Student: The target is riboflavin synthase from Leptospirillum: MFSGIIETVGVLMETEKKHGGMHLVFGGVSFAGELVIGESIAIDGACMTVVRSDGERMSFDVDLSLETLSVTQMGSWTPGRRVNLERALRLSDRLGGHLVLGHVDDTGWLISRRDEGGTTFLTIGVPIRHASLLIPKGSITVDGISLTVNALSDYPEEESVHVELAIIPHTLSATNIGERKPGDLIHIEFDVVGKYILRAGSIEKSGDGTFRPL
The starting nanobody is: QVQLQESGGGLVQPGGSLRLSCAASGFTIRDAHMSWVRQAPGEGREWVSYIMARYRFKYYADSVKGRFTIARDNVKNTLYLLMDSLKSDDTAVYYCARIPKNANSLIDLSLIDVWGQGTQVTVSS

The two are predicted to dock like this:
């Protein structure tokens, strides 16, 4: 469980293809000496398990499964990539964003960027099948960052929803989001509350009393 | 085996129109990110347009926006580039390309995993 408030931006140092997956090493991690093997860490919103850490090198390692490679962009990353990092919440921690599972739901894409009055506005595309998971003033996770939906526009002809996000200067400096350009792909996680509501609403009771998905 | 095969290039006058076709085999074009890339004589390759896997979202380079249209026919498993109002600086070899689903950018040409052979488009008076 995460909050979508990024603790630090790390750097991908090494990649190695393995049988059944991939091994990644991240550096520039100020809290690396505090990490425990088996601890969960979100990397651009993807929850991973720490398999090695080194406080003196400020680094940690993760192993990516084939499933993780199939649902994330992590397989295409090369050394030098900057990534958003957040450790799993403790029960005493403040939930500064929203409840984030660290499970990437889908790929979004950056459509445009504009700067206005010291605020950066990003417009991202989201597959239209997820339209019911998005509400104005609701929460969305983008590359592990908890963000508020500023505006929504449906484009059925594109099969997309355009989601406008207002990015304040602190978020630009504290995360990798300011590096995104039109055409870049991003990790999307929808608010878990919306997912439960949709699942409950999608169950249809049959004429024999058996529940069936819609 | 995975293949992309372009056709429909040719000689056209300025202001004219062409439709390029790209027949895909060995994979379902609906499930892939697809792109057009061009290379003018003596120049590097330039991204032109993409269309996203499973969606009709499309994006264009500024140099062609409003003149070119990318389209996908899932029944024929074919990608198209509809080129209108052609200019002499549109003269290039045009390549159809597939971008892996897990790619982190749709315009980074180094992430393309399948290239077509190319088709020549020449715009001259």
């Amino acid at each position: 469980m995460f909050s979508g408030i990024i603790e630090t931006v790390g750097v991908l140092m090494e990649t190695e293809k393995k049988h059944g997956g991939m091994h990644l090493v991240f550096g520039g991690v100020s809290f690396a000496g505090e990490l425990v093997i088996g601890e969960s860490i979100a990397i651009d919103g993807a929850c991973m398990t720490v398999v090695r850490s080194d406080g003196e090198r400020m680094s940690f390692d993760v192993d990516l499964s084939l499933e993780t490679l199939s649902v994330t962009q992590m397989g295409s990353w090369t050394p030098g990539r900057r990534v958003n990092l957040e450790r799993a919440l403790r029960l005493s921690d403040r939930l500064g964003g929203h409840l984030v599972l660290g499970h990437v739901d889908d790929t979004g894409w950056l459509i445009s960027r504009r700067d206005e009055g010291g605020t950066t506005f990003l417009t991202i595309g989201v597959p239209i099948r997820h339209a019911s998971l998005l509400i104005p003033k609701g929460s969305i996770t983008v590359d592990g960052i908890s963000l508020t939906v500023n505006a929504l526009s449906d484009y059925p002809e594109e099969e997309s929803v355009h989601v406008e996000l207002a990015i304040i200067p602190h978020t630009l400096s504290a995360t990798n989001i300011g590096e995104r350009k039109p055409g870049d792909l991003i990790h999307i996680e929808f608010d878990v509350v919306g997912k439960y509501i949709l699942r409950a609403g999608s169950i249809e009771k049959s004429g024999d009393g058996t529940f069936r998905p819609l | 085996q995975v293949q992309l095969q372009e056709s429909g290039g040719g000689l056209v006058q300025p202001g004219g129109s062409l439709r390029l076709s790209c027949a895909a085999s060995g994979f379902t074009i609906r499930d892939a990110h697809m792109s057009w890339v061009r290379q003018a004589p003596g120049e590097g390759r330039e991204w032109v347009s993409y269309i996203m896997a499973r969606y009709r979202f499309k994006y264009y380079a500024d140099s062609v926006k409003g003149r070119f249209t990318i389209a996908r026919d899932n029944v024929k498993n074919t990608l198209y580039l509809l080129m209108d109002s052609l200019k002499s600086d549109d003269t290039a070899v045009y390549y159809c390309a597939r971008i892996p689903k897990n790619a982190n950018s749709l315009i980074d040409l180094s992430l393309i995993d399948v290239w077509g052979q190319g088709t020549q488009v020449t715009v001259s008076s």

Tutor: Each effect reflects how a structure prediction model rates the interface, so structures and outcomes are computed, not measured.

Student: Numbering each chain sequentially, the first variant has M52->R and Y55->W in the binder's CDR2. What happens?

Tutor: M52 rests against target W109, while Y55 touches target P127 and E159 and hydrogen-bonds to R129. The pair is disfavored by the calculation, and the variant cannot be placed reliably. Added charge at 52 or bulk at 55 may fit poorly, but their effects cannot be separated.

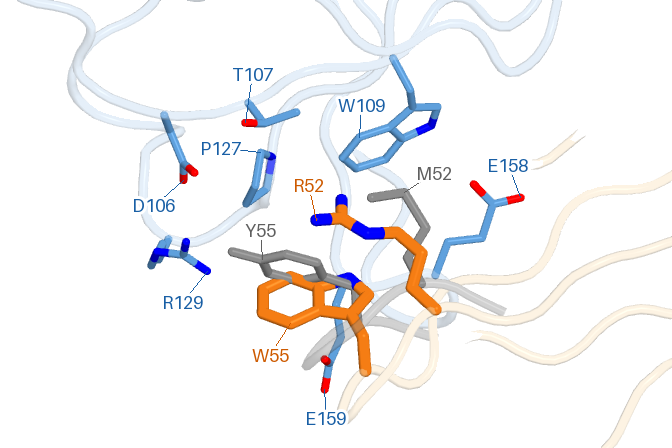
M52->R and Y55->W near target W109, P127, R129 and E159, with old side chains gray, new ones orange and target residues blue. Only one of the repeated predictions is pictured each time, with dashes for its possible hydrogen bonds; a bond that most other predictions lack is treated as absent in the text.

Student: What about R56->S in the starting sequence?

Tutor: R56 lies against target E157 and E158. The modelled interface is about as good as before, so the parent sequence stays. Serine hydrogen-bonds to the backbone of E157 and pairs its own backbone with that of E158. The long, positive side chain seems dispensable, even beside two glutamates.

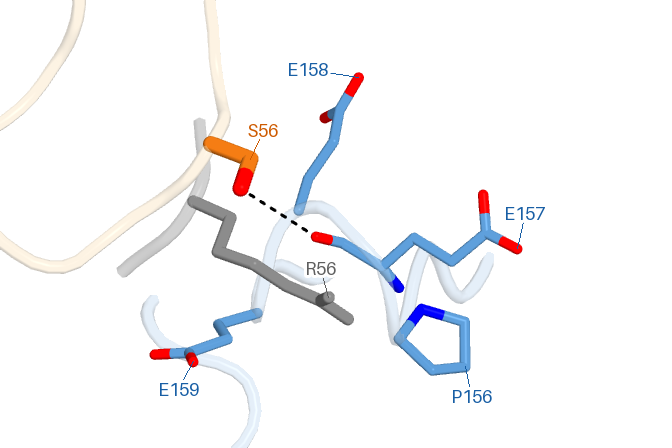
R56->S beside target E157 and E158.

Student: And F57->M together with S105->R?

Tutor: F57 sits against target W109, I111 and E158 and shares a backbone hydrogen bond with E158. S105, in CDR3, only grazes target G183, D184 and L185. This variant is a poorer predicted binder, with no dependable placement. Losing the ring could matter, as could crowding at 105.

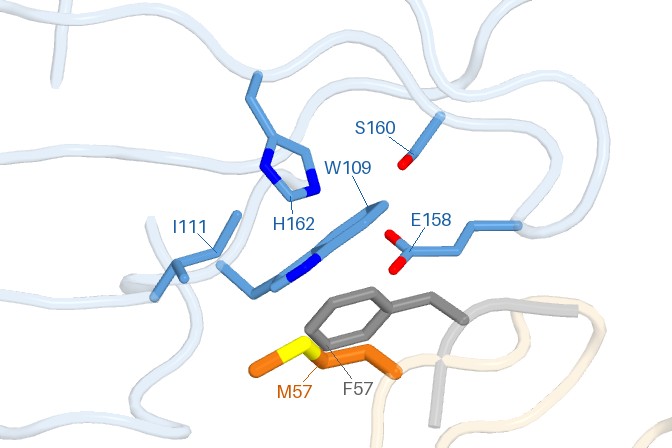
F57->M among target W109, I111 and E158.

Student: How does S105->Y do alone?

Tutor: It replaces that same serine at the edge of target G183 to L185, and the calculation disfavors it. The pose is too uncertain to read contacts from. A lightly touching residue may still have too little room around it for a large ring.

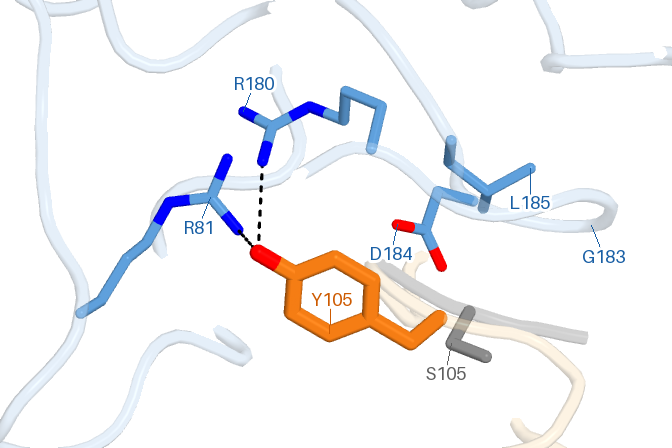
S105->Y near target G183, D184 and L185.

Student: What does R56->N do?

Tutor: It removes the arginine lying along target E157 and E158. The variant is a better predicted binder and becomes the parent sequence. Asparagine hydrogen-bonds to the backbone of E157, and its main chain pairs with that of E158. Serine makes the same bonds without a gain, so these contacts do not explain the difference.

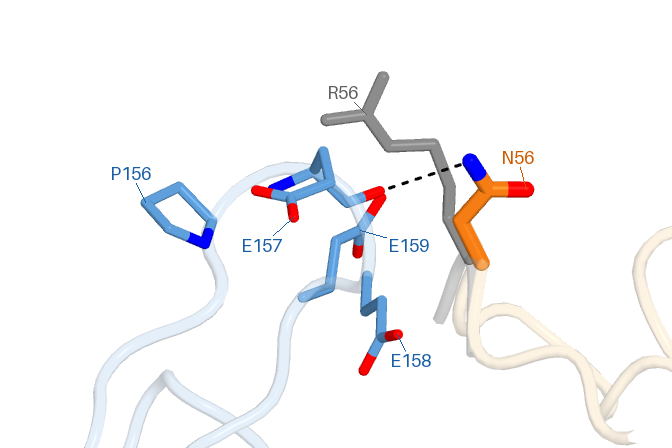
R56->N alongside target E157, E158 and E159.

Student: With N56 in place, how does Y55->V fare?

Tutor: Here Y55 touches target P127 and hydrogen-bonds to R129. The modelled interface improves greatly, and V55 is carried forward. Valine nestles against target W109, P127 and E159. Elsewhere, binder R30 gains a salt bridge to target E159, and binder N102 and N104 gain hydrogen bonds to the target's L69 backbone and S76, respectively. Binder Y59 and S105 lose theirs to the target's I111 backbone and D184. A compact nonpolar side chain probably fits this patch better and lets the other loops settle differently.

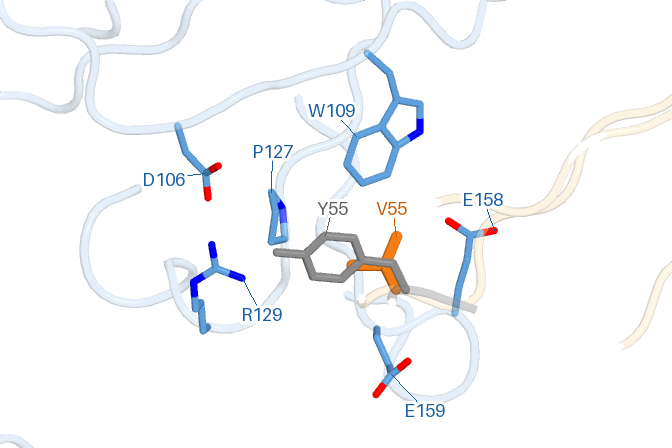
Y55->V with target W109, P127, R129 and E159.

Student: What about N102->T with L106->K, both in CDR3?

Tutor: N102 hydrogen-bonds to the backbone of target L69. L106 leans on target L185 and pairs backbones with G183. The calculation strongly disfavors this variant and gives it no trustworthy pose. It may lose a polar anchor, suffer from a charge beside the target's leucine, or both.

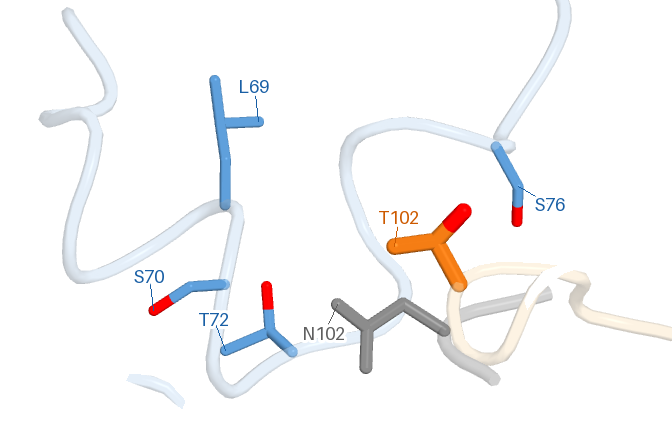
N102->T, overlaid on the parent sequence's pose, near target L69, S70, T72 and S76.

Student: And the single mutation S105->I?

Tutor: The serine still just brushes target G183, D184 and L185. With isoleucine, the modelled interface deteriorates. The new side chain makes only a glancing contact with D184, and a larger hydrophobic group plausibly gains nothing beside that carboxylate while hindering its access to water.

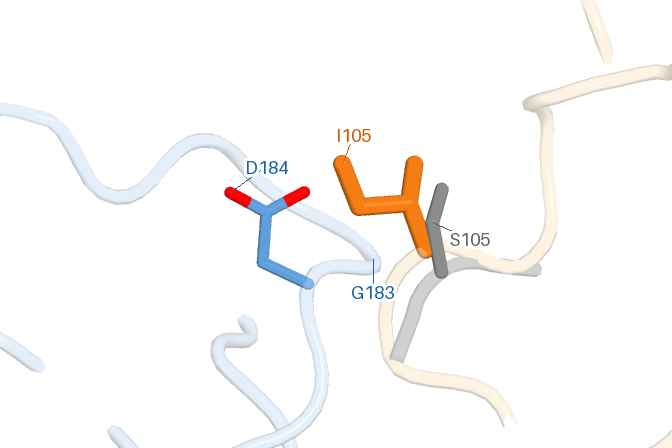
S105->I next to target G183 and D184.

Student: What comes of combining H33->Y and F57->R?

Tutor: H33, in CDR1, scarcely reaches target L185, while F57 lies against target W109, I111 and E158. The result is a far poorer predicted binder whose position on the target is unresolved. Arginine may be a bad match for the nonpolar W109 and I111, though the mutation at 33 could contribute too.

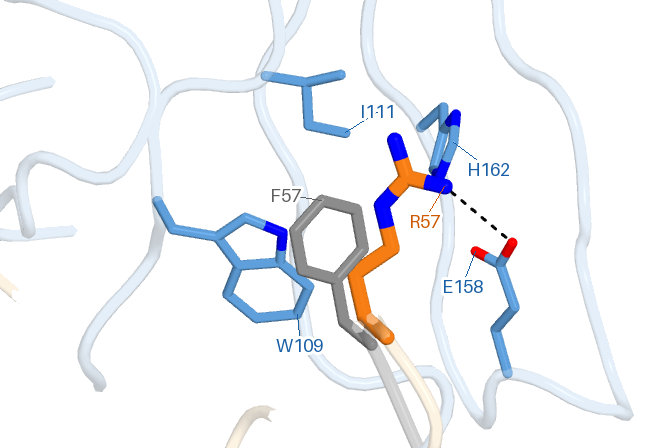
F57->R facing target W109, I111 and E158.

Student: How about V55->R with N104->L?

Tutor: V55 contacts target W109, P127 and E159. N104 rests on target Q73 and W77, hydrogen-bonds to S76 and pairs backbones with L185. This combination is disfavored by the calculation. Arginine touches W109 and E159 and bonds to the E159 backbone, but comes close to the target's positive R129. Leucine keeps the packing and the L185 bond but loses the bonds to S76, and binder N102 trades its bond with target L69 for one with S76. Charge repulsion or the lost polar contacts could be responsible.

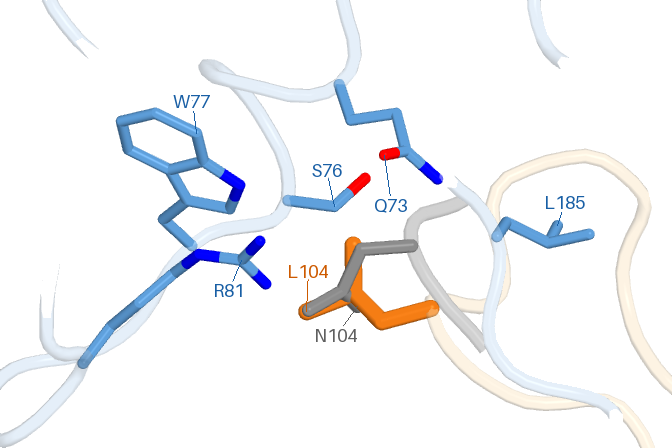
N104->L amid target Q73, S76, W77 and L185.

Student: And M52->V with N104->T?

Tutor: M52 touches target W109, and N104 has the contacts just described. The calculation favors this variant, so both mutations join the parent sequence. Valine still meets W109. Threonine keeps target Q73 and the L185 backbone bond, giving up S76 and W77. Binder H33 now rests on target L185, and the backbones of binder F57 and N102 bond to target E158 and S76, while binder Y50 and Y59 leave target G183 and P182. Compact, branched side chains may seat the loops better, but neither mutation can be credited alone.

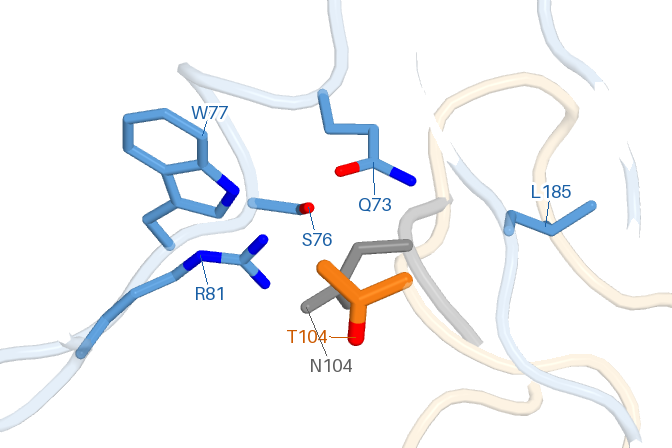
N104->T with target Q73, S76, W77 and L185.

Student: In that background, what does N56->L do?

Tutor: N56 hydrogen-bonds to target E157, E158 and E159, the latter two through its own backbone, and lies against E158. Predicted binding is essentially unchanged, and N56 stays. Leucine retains the E158 backbone pairing and touches E158 and E159, while binder R30 loses its salt bridge. The pairing may matter more here than the side chain's polarity.

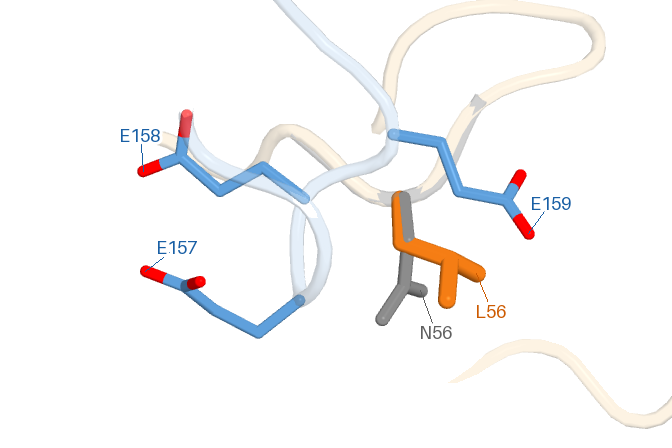
N56->L beside target E157, E158 and E159.

Student: What about F57->Y?

Tutor: The phenylalanine contacts target W109, I111 and E158, with a backbone bond to E158. The calculation has no real preference, so F57 remains. Tyrosine preserves all those contacts, which suggests that the ring does the work and the hydroxyl is merely tolerated.

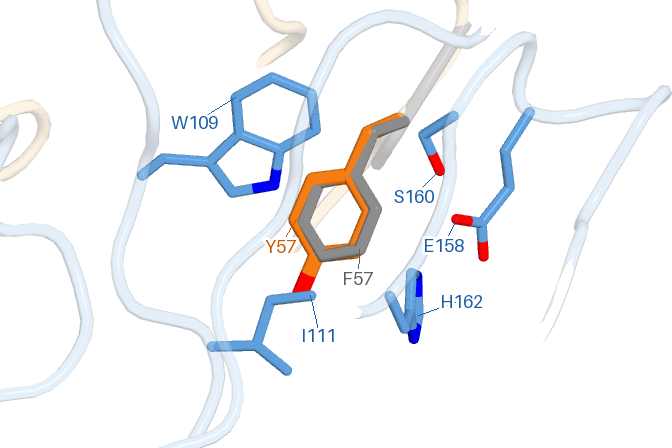
F57->Y near target W109, I111 and E158.

Student: How do R30->Y and N56->H fare together?

Tutor: R30 forms the salt bridge with target E159, and N56 bonds along target E157 to E159. The variant is a comparable predicted binder and is not kept. Tyrosine hardly reaches E159, while histidine holds the E158 backbone bond and touches E158 and E159. The salt bridge appears dispensable, unless the two mutations offset each other.

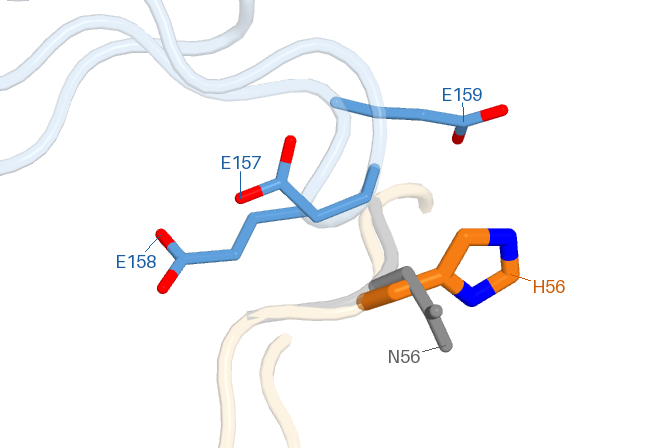
N56->H next to target E157, E158 and E159.

Student: And S105->T?

Tutor: The serine skims target G183, D184 and L185. The modelled interface holds about level, and the parent sequence keeps serine. Threonine hydrogen-bonds to the G183 backbone and to D184, which it also rests against. However, binder L106 loses its packing against target G183, and binder R54 nears the like-charged target R129, so gains and losses may cancel.

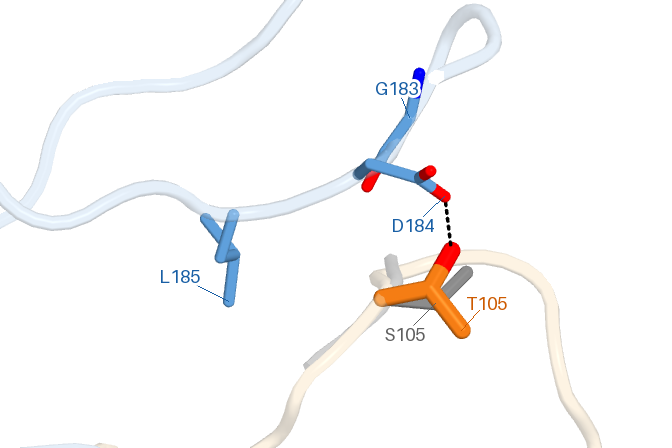
S105->T alongside target G183, D184 and L185.

Student: What happens with A103->Q?

Tutor: A103 hydrogen-bonds through its backbone to target Q73. The calculation rates the two about equally, so alanine stays. Glutamine keeps that bond, which presumably depends little on the side chain. A salt bridge appears between binder K101 and target D106 without a clear benefit.

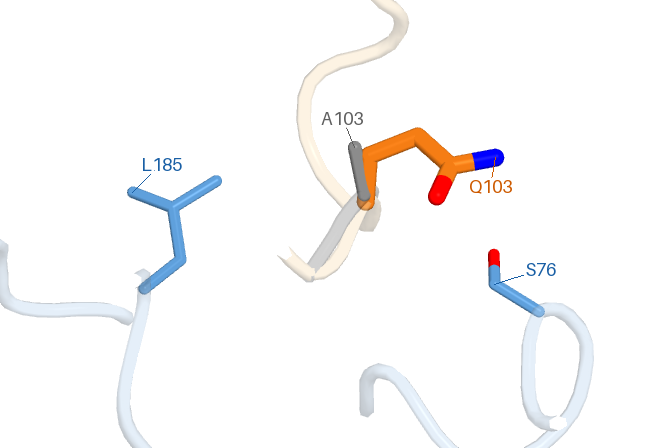
A103->Q with target S76 and L185.

Student: Which sequence comes out best overall?

Tutor: The one carrying M52->V, Y55->V, R56->N and N104->T, a far better predicted binder than the start, with a confidently modelled interface: QVQLQESGGGLVQPGGSLRLSCAASGFTIRDAHMSWVRQAPGEGREWVSYIVARVNFKYYADSVKGRFTIARDNVKNTLYLLMDSLKSDDTAVYYCARIPKNATSLIDLSLIDVWGQGTQVTVSS

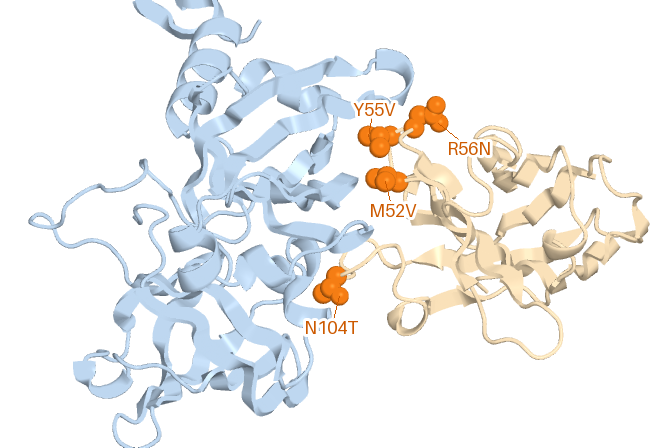
The whole final complex, with the target pale blue, the binder pale orange and side chains that differ from the start as orange spheres.

Student: So what does this target want from a binder?

Tutor: The predictions favor two areas of contact. In CDR2, compact nonpolar V52 and V55 and an aromatic ring at 57, either F or Y, gather around target W109, with P127 and I111 alongside. Valine at 55 gives the largest gain from a single mutation. Binder positions 56 and 57 pair backbones with target E158. Asparagine is favored over arginine at 56, though leucine does about as well as asparagine in the final background.

In CDR3, the favored arrangement has polar N102 bonding to the target helix around L69 and S70, small T104 against target Q73, and nonpolar L106 on target L185. The backbones of binder 104 and 106 pair with target L185 and G183.

The predictions favor keeping binder 105 small and polar, as serine or threonine, and avoiding tyrosine or isoleucine there. They also caution against positive charges at binder 52, 55, 57, 105 and 106, although each of those is disfavored only in the company of a second mutation.